The target was an ArsR-family transcriptional regulator from an unclassified Geomicrobium: MNPTAVFKALADDTRRQMIEMLRERNHSAGEFAAVFNMSKPSITNHLNILHGANLVYREKKGQYVIYSLNMTLLQEAMLWLQKMSKGDEQ

The starting design was a 70-residue minibinder: MTPKERARLERNKVEARKAINLLLYVLKLVYSKGEYERIKKLFGENPTRLVDQAADFIGEAQRAEEAAAQ

Predicted structure:
């Protein structure tokens, strides 16, 4: 887990909303573009940042690319934060 | 610290707090109620430390991007 990449990826209103949407179900890039009223390239840039941080998986299903949450990575990020909150347990 | 650097730091802290709250919200799906409440209480005891550390990561990424652009 790369904490710098994770927190950079989550430091954006649009990307946080994308994560909230993925919490409820998987989505295509086109679905995100319609919801946010944004161009497909702009949406793809956001999704590339999330994917680069390993926060999402992507899978091609026919002509669509479907995105899903990487729950394992999110759990690792939370465990890392818990460790940091307990940093001086001496 | 310049006024510009201070403003960026404060924005990074705001973004960090929102990111931490999102992580708690999303992970509520996979934690039992008892586990979730325990984690939430732990964060409530040391919120400034977590926010500061997360904001430092955001700042690190910003500086790395600036260095790569030069």
């Amino acid at each position: 887990m790369n904490p710098t990449a994770v927190f950079k990826a989550l430091a954006d209103d649009t990307r946080r909303q994308m994560i909230e949407m993925l919490r409820e179900r998987n989505h295509s890039a086109g679905e995100f573009a319609a919801v946010f009223n944004m161009s497909k390239p702009s949406i793809t840039n956001h999704l590339n940042i999330l994917h680069g941080a390993n926060l999402v998986y992507r899978e091609k299903k026919g002509q669509y690319v479907i995105y899903s949450l990487n729950m394992t990575l999110l759990q690792e990020a939370m465990l890392w934060l818990q460790k940091m909150s307990k940093g001086d347990e001496q | 610290m310049t006024p510009k650097e201070r403003a960026r730091l404060e924005r990074n802290k705001v973004e960090a707090r929102k990111a931490i709250n999102l992580l708690l919200y999303v992970l509520k799906l996979v934690y039992s109620k008892g586990e979730y409440e325990r984690i939430k209480k732990l964060f409530g005891e040391n919120p400034t430390r977590l926010v500061d550390q997360a904001a430092d990561f955001i700042g690190e990424a910003q500086r790395a991007e600036e260095a790569a652009a030069q």

The site was largely helical, with a hydrophobic patch formed by target F7, L10, L74, M78, W80, L81 and M84, bordered by the target's charged K8, D13, R16, E20 and R23. All structures and binding outcomes here were computed, and none came from an assay. Each mutant was made from, and compared with, the best design so far, called the parent.

The L27K mutant was a far poorer predicted binder. In the parent, L27 on binder helix 1 lay against target L74, Q75 and M78, whereas the mutant could not be placed reliably on the target. Its contacts were therefore unknown, but the cost of burying a charge in mostly nonpolar surroundings was a likely cause. The edit was dropped.

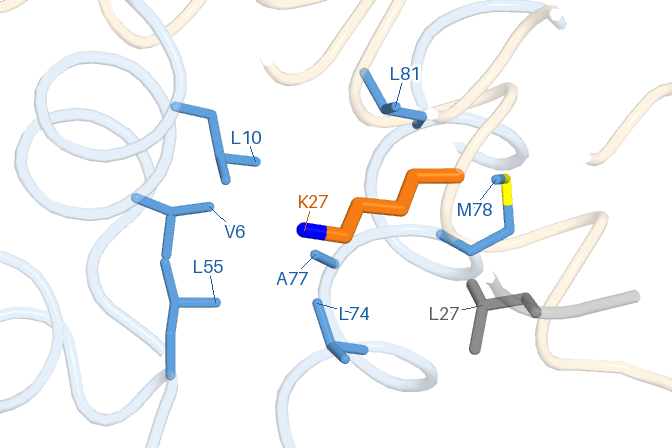
L27K is overlaid on the parent's pose near target L74, A77 and M78, with the old side chain gray, the new one orange and target residues blue. Dashes in these pictures mark polar contacts in a single prediction; a bond that most other predictions lack is treated as absent in the text.

V26A left predicted binding about the same and was not kept. The valine, on helix 1, had touched target R23 and M71; the alanine met target L74 instead. Binder Y25 and F43 lost contacts while binder L23 and L50 gained others, so small adjustments may have offset the missing bulk.

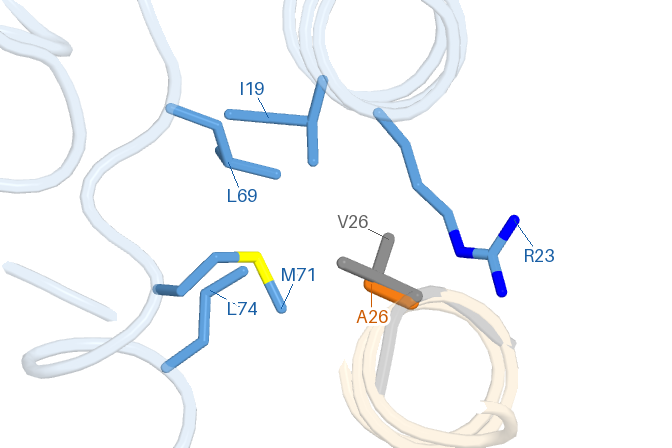
V26A is shown with target R23, M71 and L74.

I20Q + I39N came out far behind in the prediction and was discarded. Binder I20 on helix 1 had rested on target L81, and I39 on helix 2 on target Q82. No dependable bound arrangement emerged for the mutant. Replacing both hydrocarbon side chains with polar amides may have weakened the interface or the binder's own core, but their effects could not be separated.

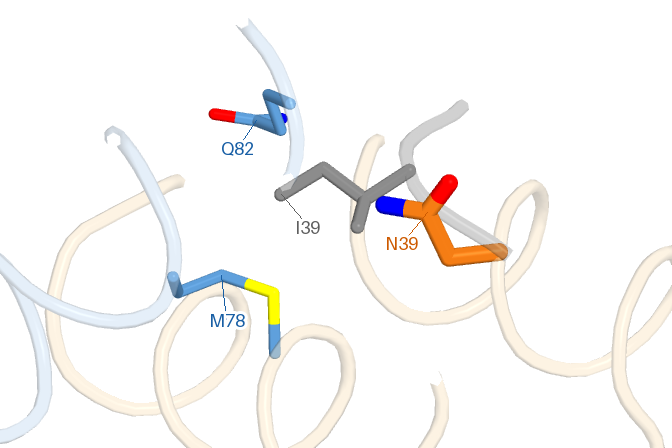
I39N is overlaid on the parent's pose beside target M78 and Q82.

L29P + Q53I was predicted to improve binding and became the parent. On helix 3, Q53 had touched target M84, and the isoleucine reached target W80 as well. On helix 1, the proline retained the leucine's contact with target R23, while binder A19 and L23 lost touch with target F7. A nonpolar side chain plausibly suited the tryptophan and methionine better than an amide did, although neither edit was tested alone.

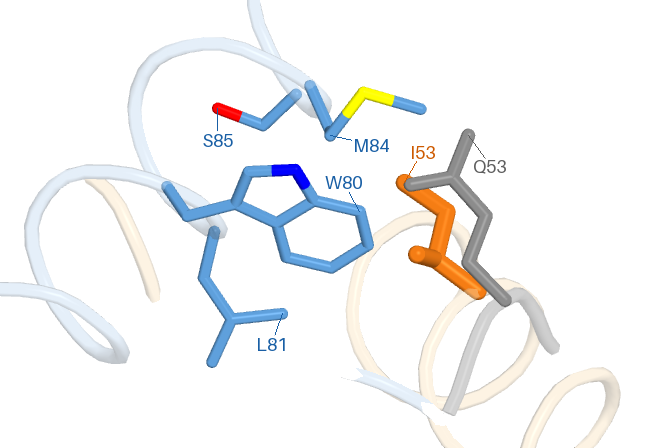
Q53I is shown with target W80, L81, M84 and S85.

With L42M, the prediction was essentially unchanged, and the parent stayed. Both residues lay against target Q82 from helix 2, suggesting that a more flexible side chain of similar size could do the same job.

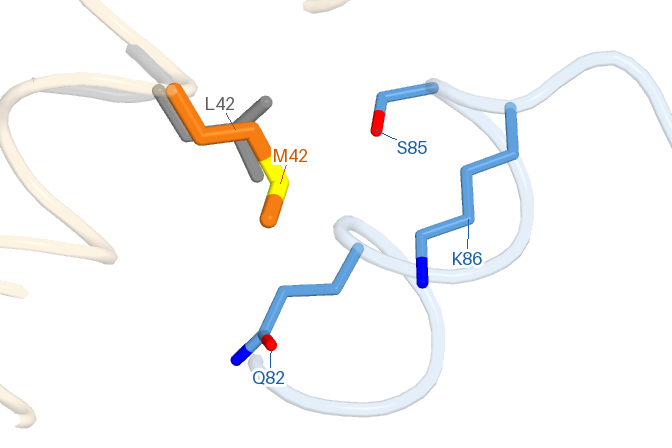
L42M is shown beside target Q82, S85 and K86.

L27E brought a predicted loss and was set aside. The leucine's contacts with target L74, Q75 and M78 gave way to glancing ones with target R23 and M71, and binder F43 also lost target M78. Since side chains of either charge had fared poorly here, position 27 appeared to need hydrophobic character.

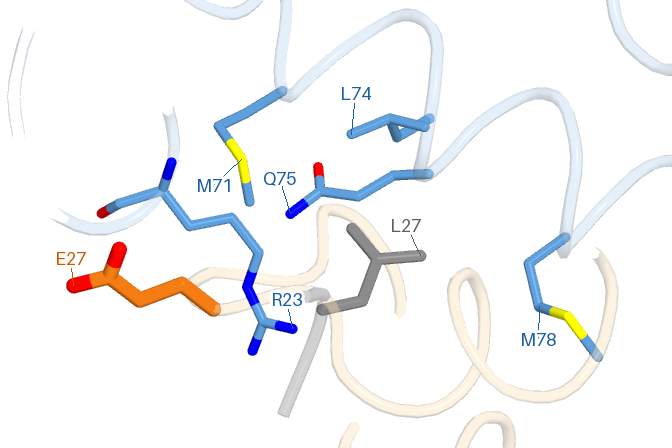
L27E is shown among target R23, M71, L74, Q75 and M78.

By the model, K18Y + V26E was less likely to bind, and it was not adopted. On helix 1, the tyrosine still touched target R16 but gave up the lysine's salt bridge to target D13. The glutamate traded the valine's contacts with target R23 and M71 for a place beside the similarly charged target E20. The lost attraction, the new repulsion or both could have been responsible.

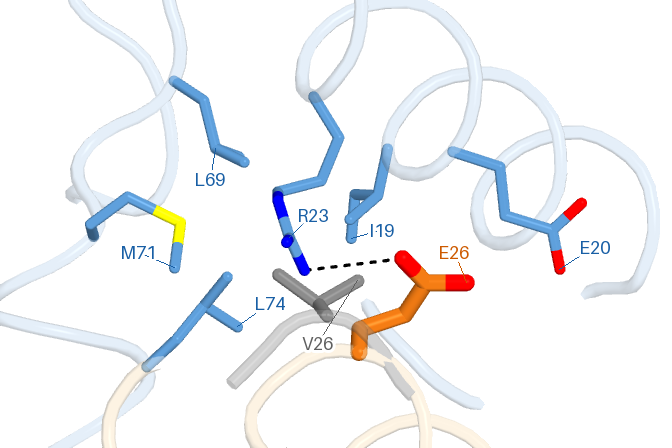
V26E is shown with target E20, R23 and M71.

A19K + F57Y was predicted to impair binding greatly and was rejected. On helix 1, A19 had touched target L10; the lysine pressed against target F7, L10 and A11, and binder L23 lost its contact with that leucine. On helix 3, the tyrosine kept the phenylalanine's contacts with target P3, F7 and W80 but not T4. A long, charged residue crowding the hydrophobic patch seemed the likelier problem, though the added hydroxyl could not be excluded.

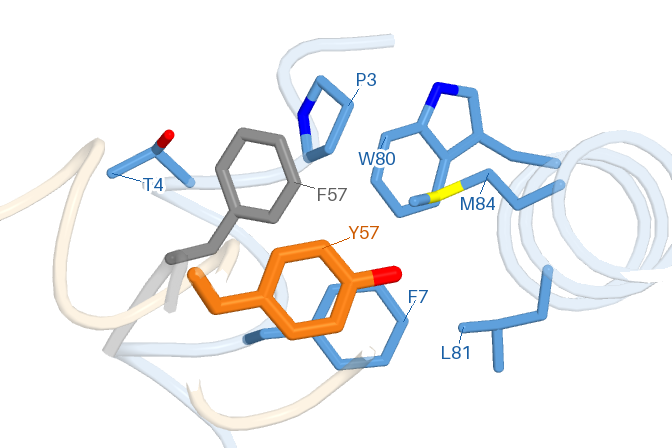
F57Y is shown with target P3, T4, F7 and W80.

A large predicted loss followed A61Q, so the alanine was retained. Both residues touched target K8 from helix 3, but the mutant lacked the salt bridge between that lysine and binder E65. The longer side chain may have obstructed this pairing, although the contacts hardly explained the size of the loss.

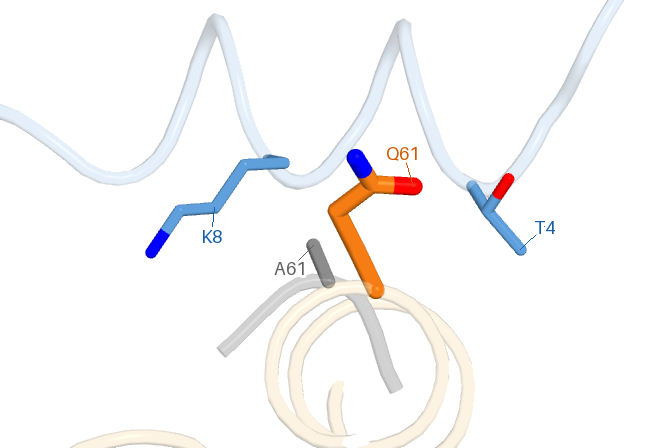
A61Q is shown beside target T4 and K8.

V30D + I53Q gave a much poorer predicted binder and went no further. Binder V30 on helix 1 had touched target Q75, and I53 had covered target W80 and M84; neither replacement held a stable contact. This agreed with a role for the isoleucine, but glutamine had been accommodated in the starting design. Aspartate, which is charged and poorly suited to helices, may therefore have contributed substantially.

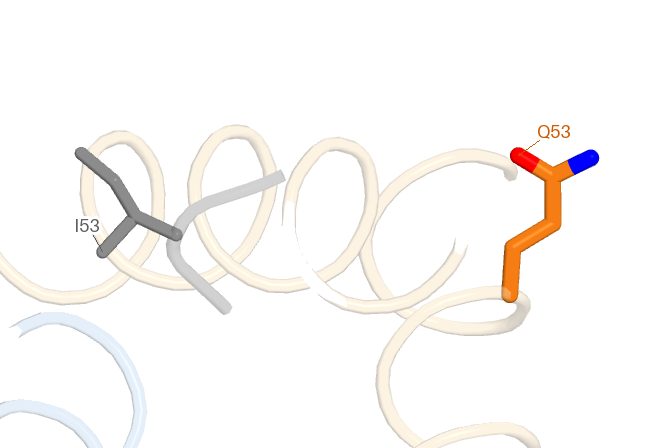
I53Q is shown with the parent overlaid on the mutant's pose and no target residue near enough to draw.

The L23M mutant came out about level with the parent and did not replace it. From helix 1, the leucine had touched target L10 and L74, whereas the methionine reached target F7, L10, A77 and M78. This wider reach may have been offset by the cost of ordering a flexible side chain, or by the loss of binder R49's hydrogen bond to the target M84 backbone.

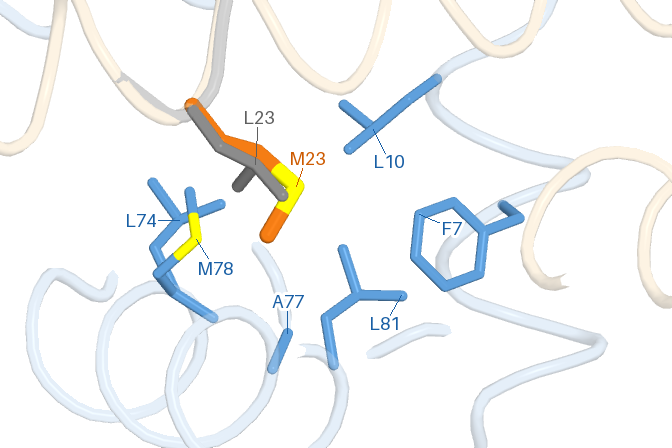
L23M is shown among target F7, L10, L74, A77 and M78.

R49M made no clear difference to predicted binding and was not carried forward. The arginine, on helix 3, had hydrogen-bonded to the backbone of target M84 and S85. Methionine lost those bonds but remained against target S85. The bonds probably added little net stability, as is common where water competes for the same groups.

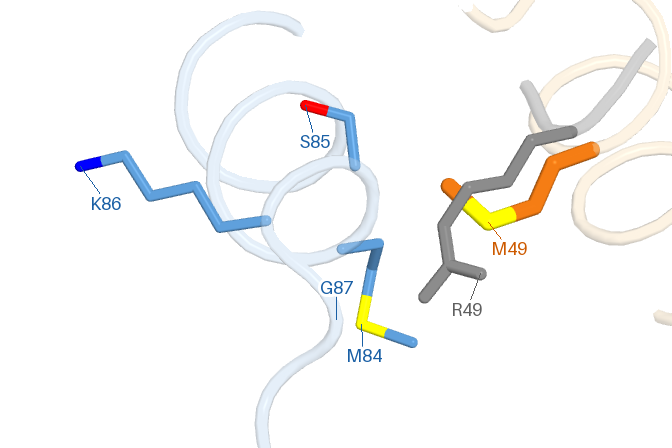
R49M is shown with target M84, S85, K86 and G87.

F43L came out ahead in the prediction and became the parent. On helix 2, the phenylalanine had touched only target M78, while the leucine met target M78, L81 and Q82. Elsewhere, binder A19 regained target F7, binder I20 met target L81, and the backbone of binder V26 hydrogen-bonded to target R23, though binder Y25, R49 and F57 lost contacts. Removing the rigid ring may have let the helices settle more snugly on the patch.

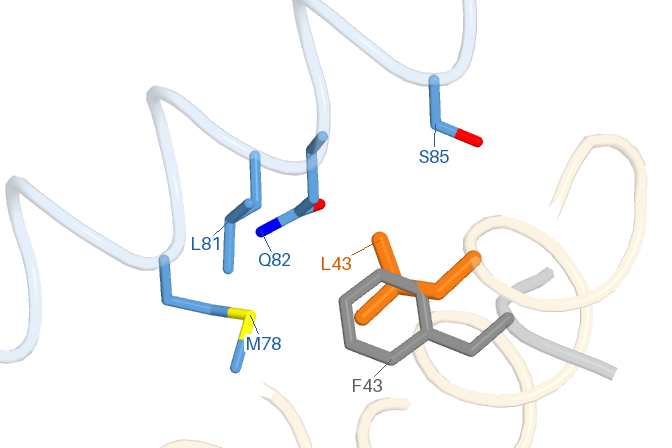
F43L is shown with target M78, L81, Q82 and S85.

I58L was predicted to impair binding, and the isoleucine stayed. It had touched target F7 and A11 from helix 3, but the leucine kept only target A11, and binder E60 lost its hydrogen bond to target T4. Because the two residues are isomers, the difference probably lay in where the side chain branched.

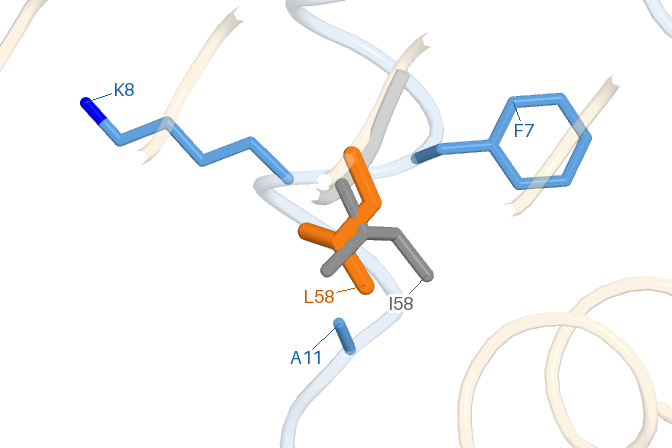
I58L is shown beside target F7, K8 and A11.

F57M yielded neither a predicted gain nor a loss and was not kept. Methionine preserved the ring's contacts with target P3, T4 and W80 and added target F7, while binder E60 parted from target T4. An aromatic ring thus seemed unnecessary here. The same E60 bond had disappeared with I58L, making it an unlikely sole explanation for that result.

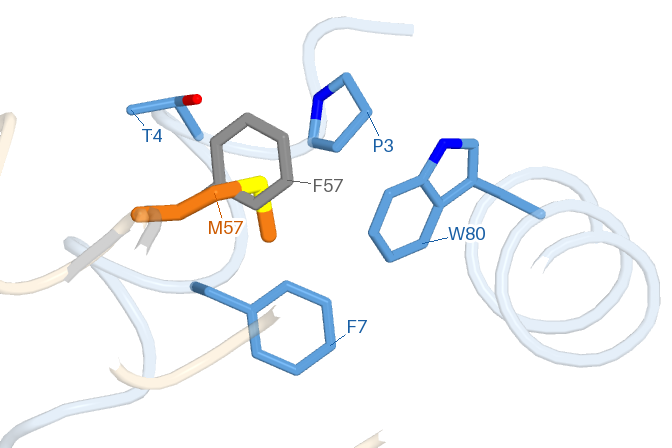
F57M is shown with target P3, T4, F7 and W80.

The V51I mutant was about as likely to bind as the parent, by the model, and was passed over. Neither side chain on helix 3 engaged the target consistently, so the extra carbon presumably had little bearing on the interface.

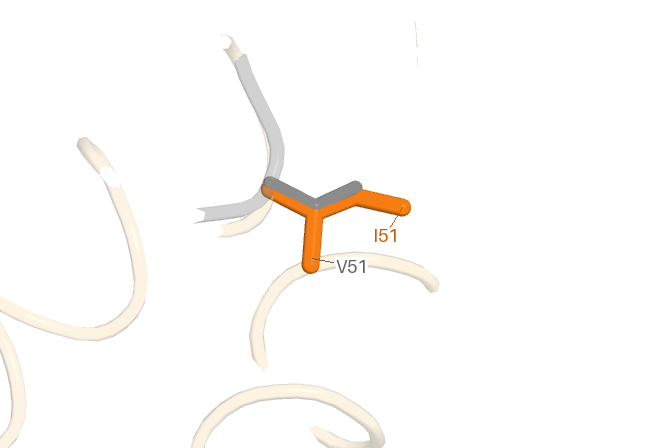
V51I is shown with no target residue close enough to draw.

Q62D also left predicted binding about where it was, and the parent stood. The glutamine, on helix 3, had made no lasting target contact, whereas the aspartate formed a salt bridge with target K8. That lysine already paired with binder E65, which may have limited the value of another acidic partner.

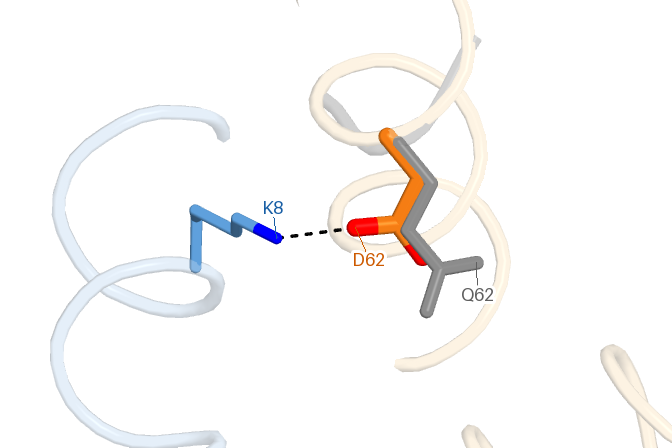
Q62D is shown beside target K8.

The best design carried L29P + F43L + Q53I and was a far better predicted binder than the start, with a confidently modelled interface: MTPKERARLERNKVEARKAINLLLYVLKPVYSKGEYERIKKLLGENPTRLVDIAADFIGEAQRAEEAAAQ

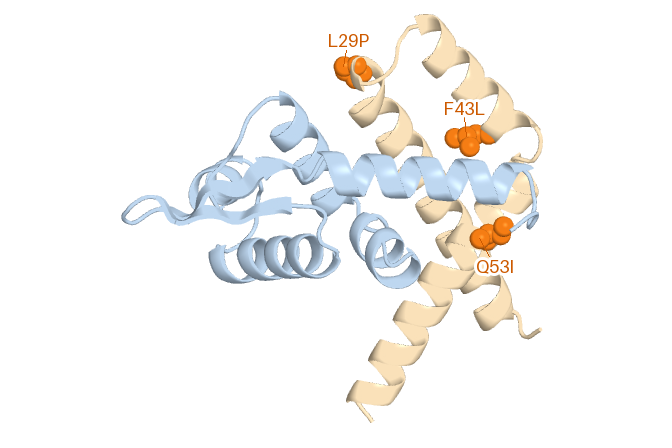
The final complex is shown with the target pale blue, the binder pale orange and the side chains from L29P, F43L and Q53I as orange spheres.

Overall, the predictions favored well-fitted nonpolar side chains over the target's hydrophobic patch: leucine at binder position 27 against target L74 and M78, leucine at 43 against target M78 and L81, and isoleucine at 58 against target F7 and A11. Paired edits gave less direct support to isoleucine at binder position 53 against target W80 and M84, to nonpolar residues at 20, 30 and 39, to a small residue at 19, and to lysine at 18 opposite target D13. Binder positions 23, 42, 49 and 57 accepted methionine, and 26 accepted alanine, without predicted gain.

The predictions argued against either charge at binder position 27, glutamine in place of the small alanine at 61, and leucine at 58. Less certainly, they disfavored lysine at binder position 19, aspartate at 30, and glutamate at 26 near target E20.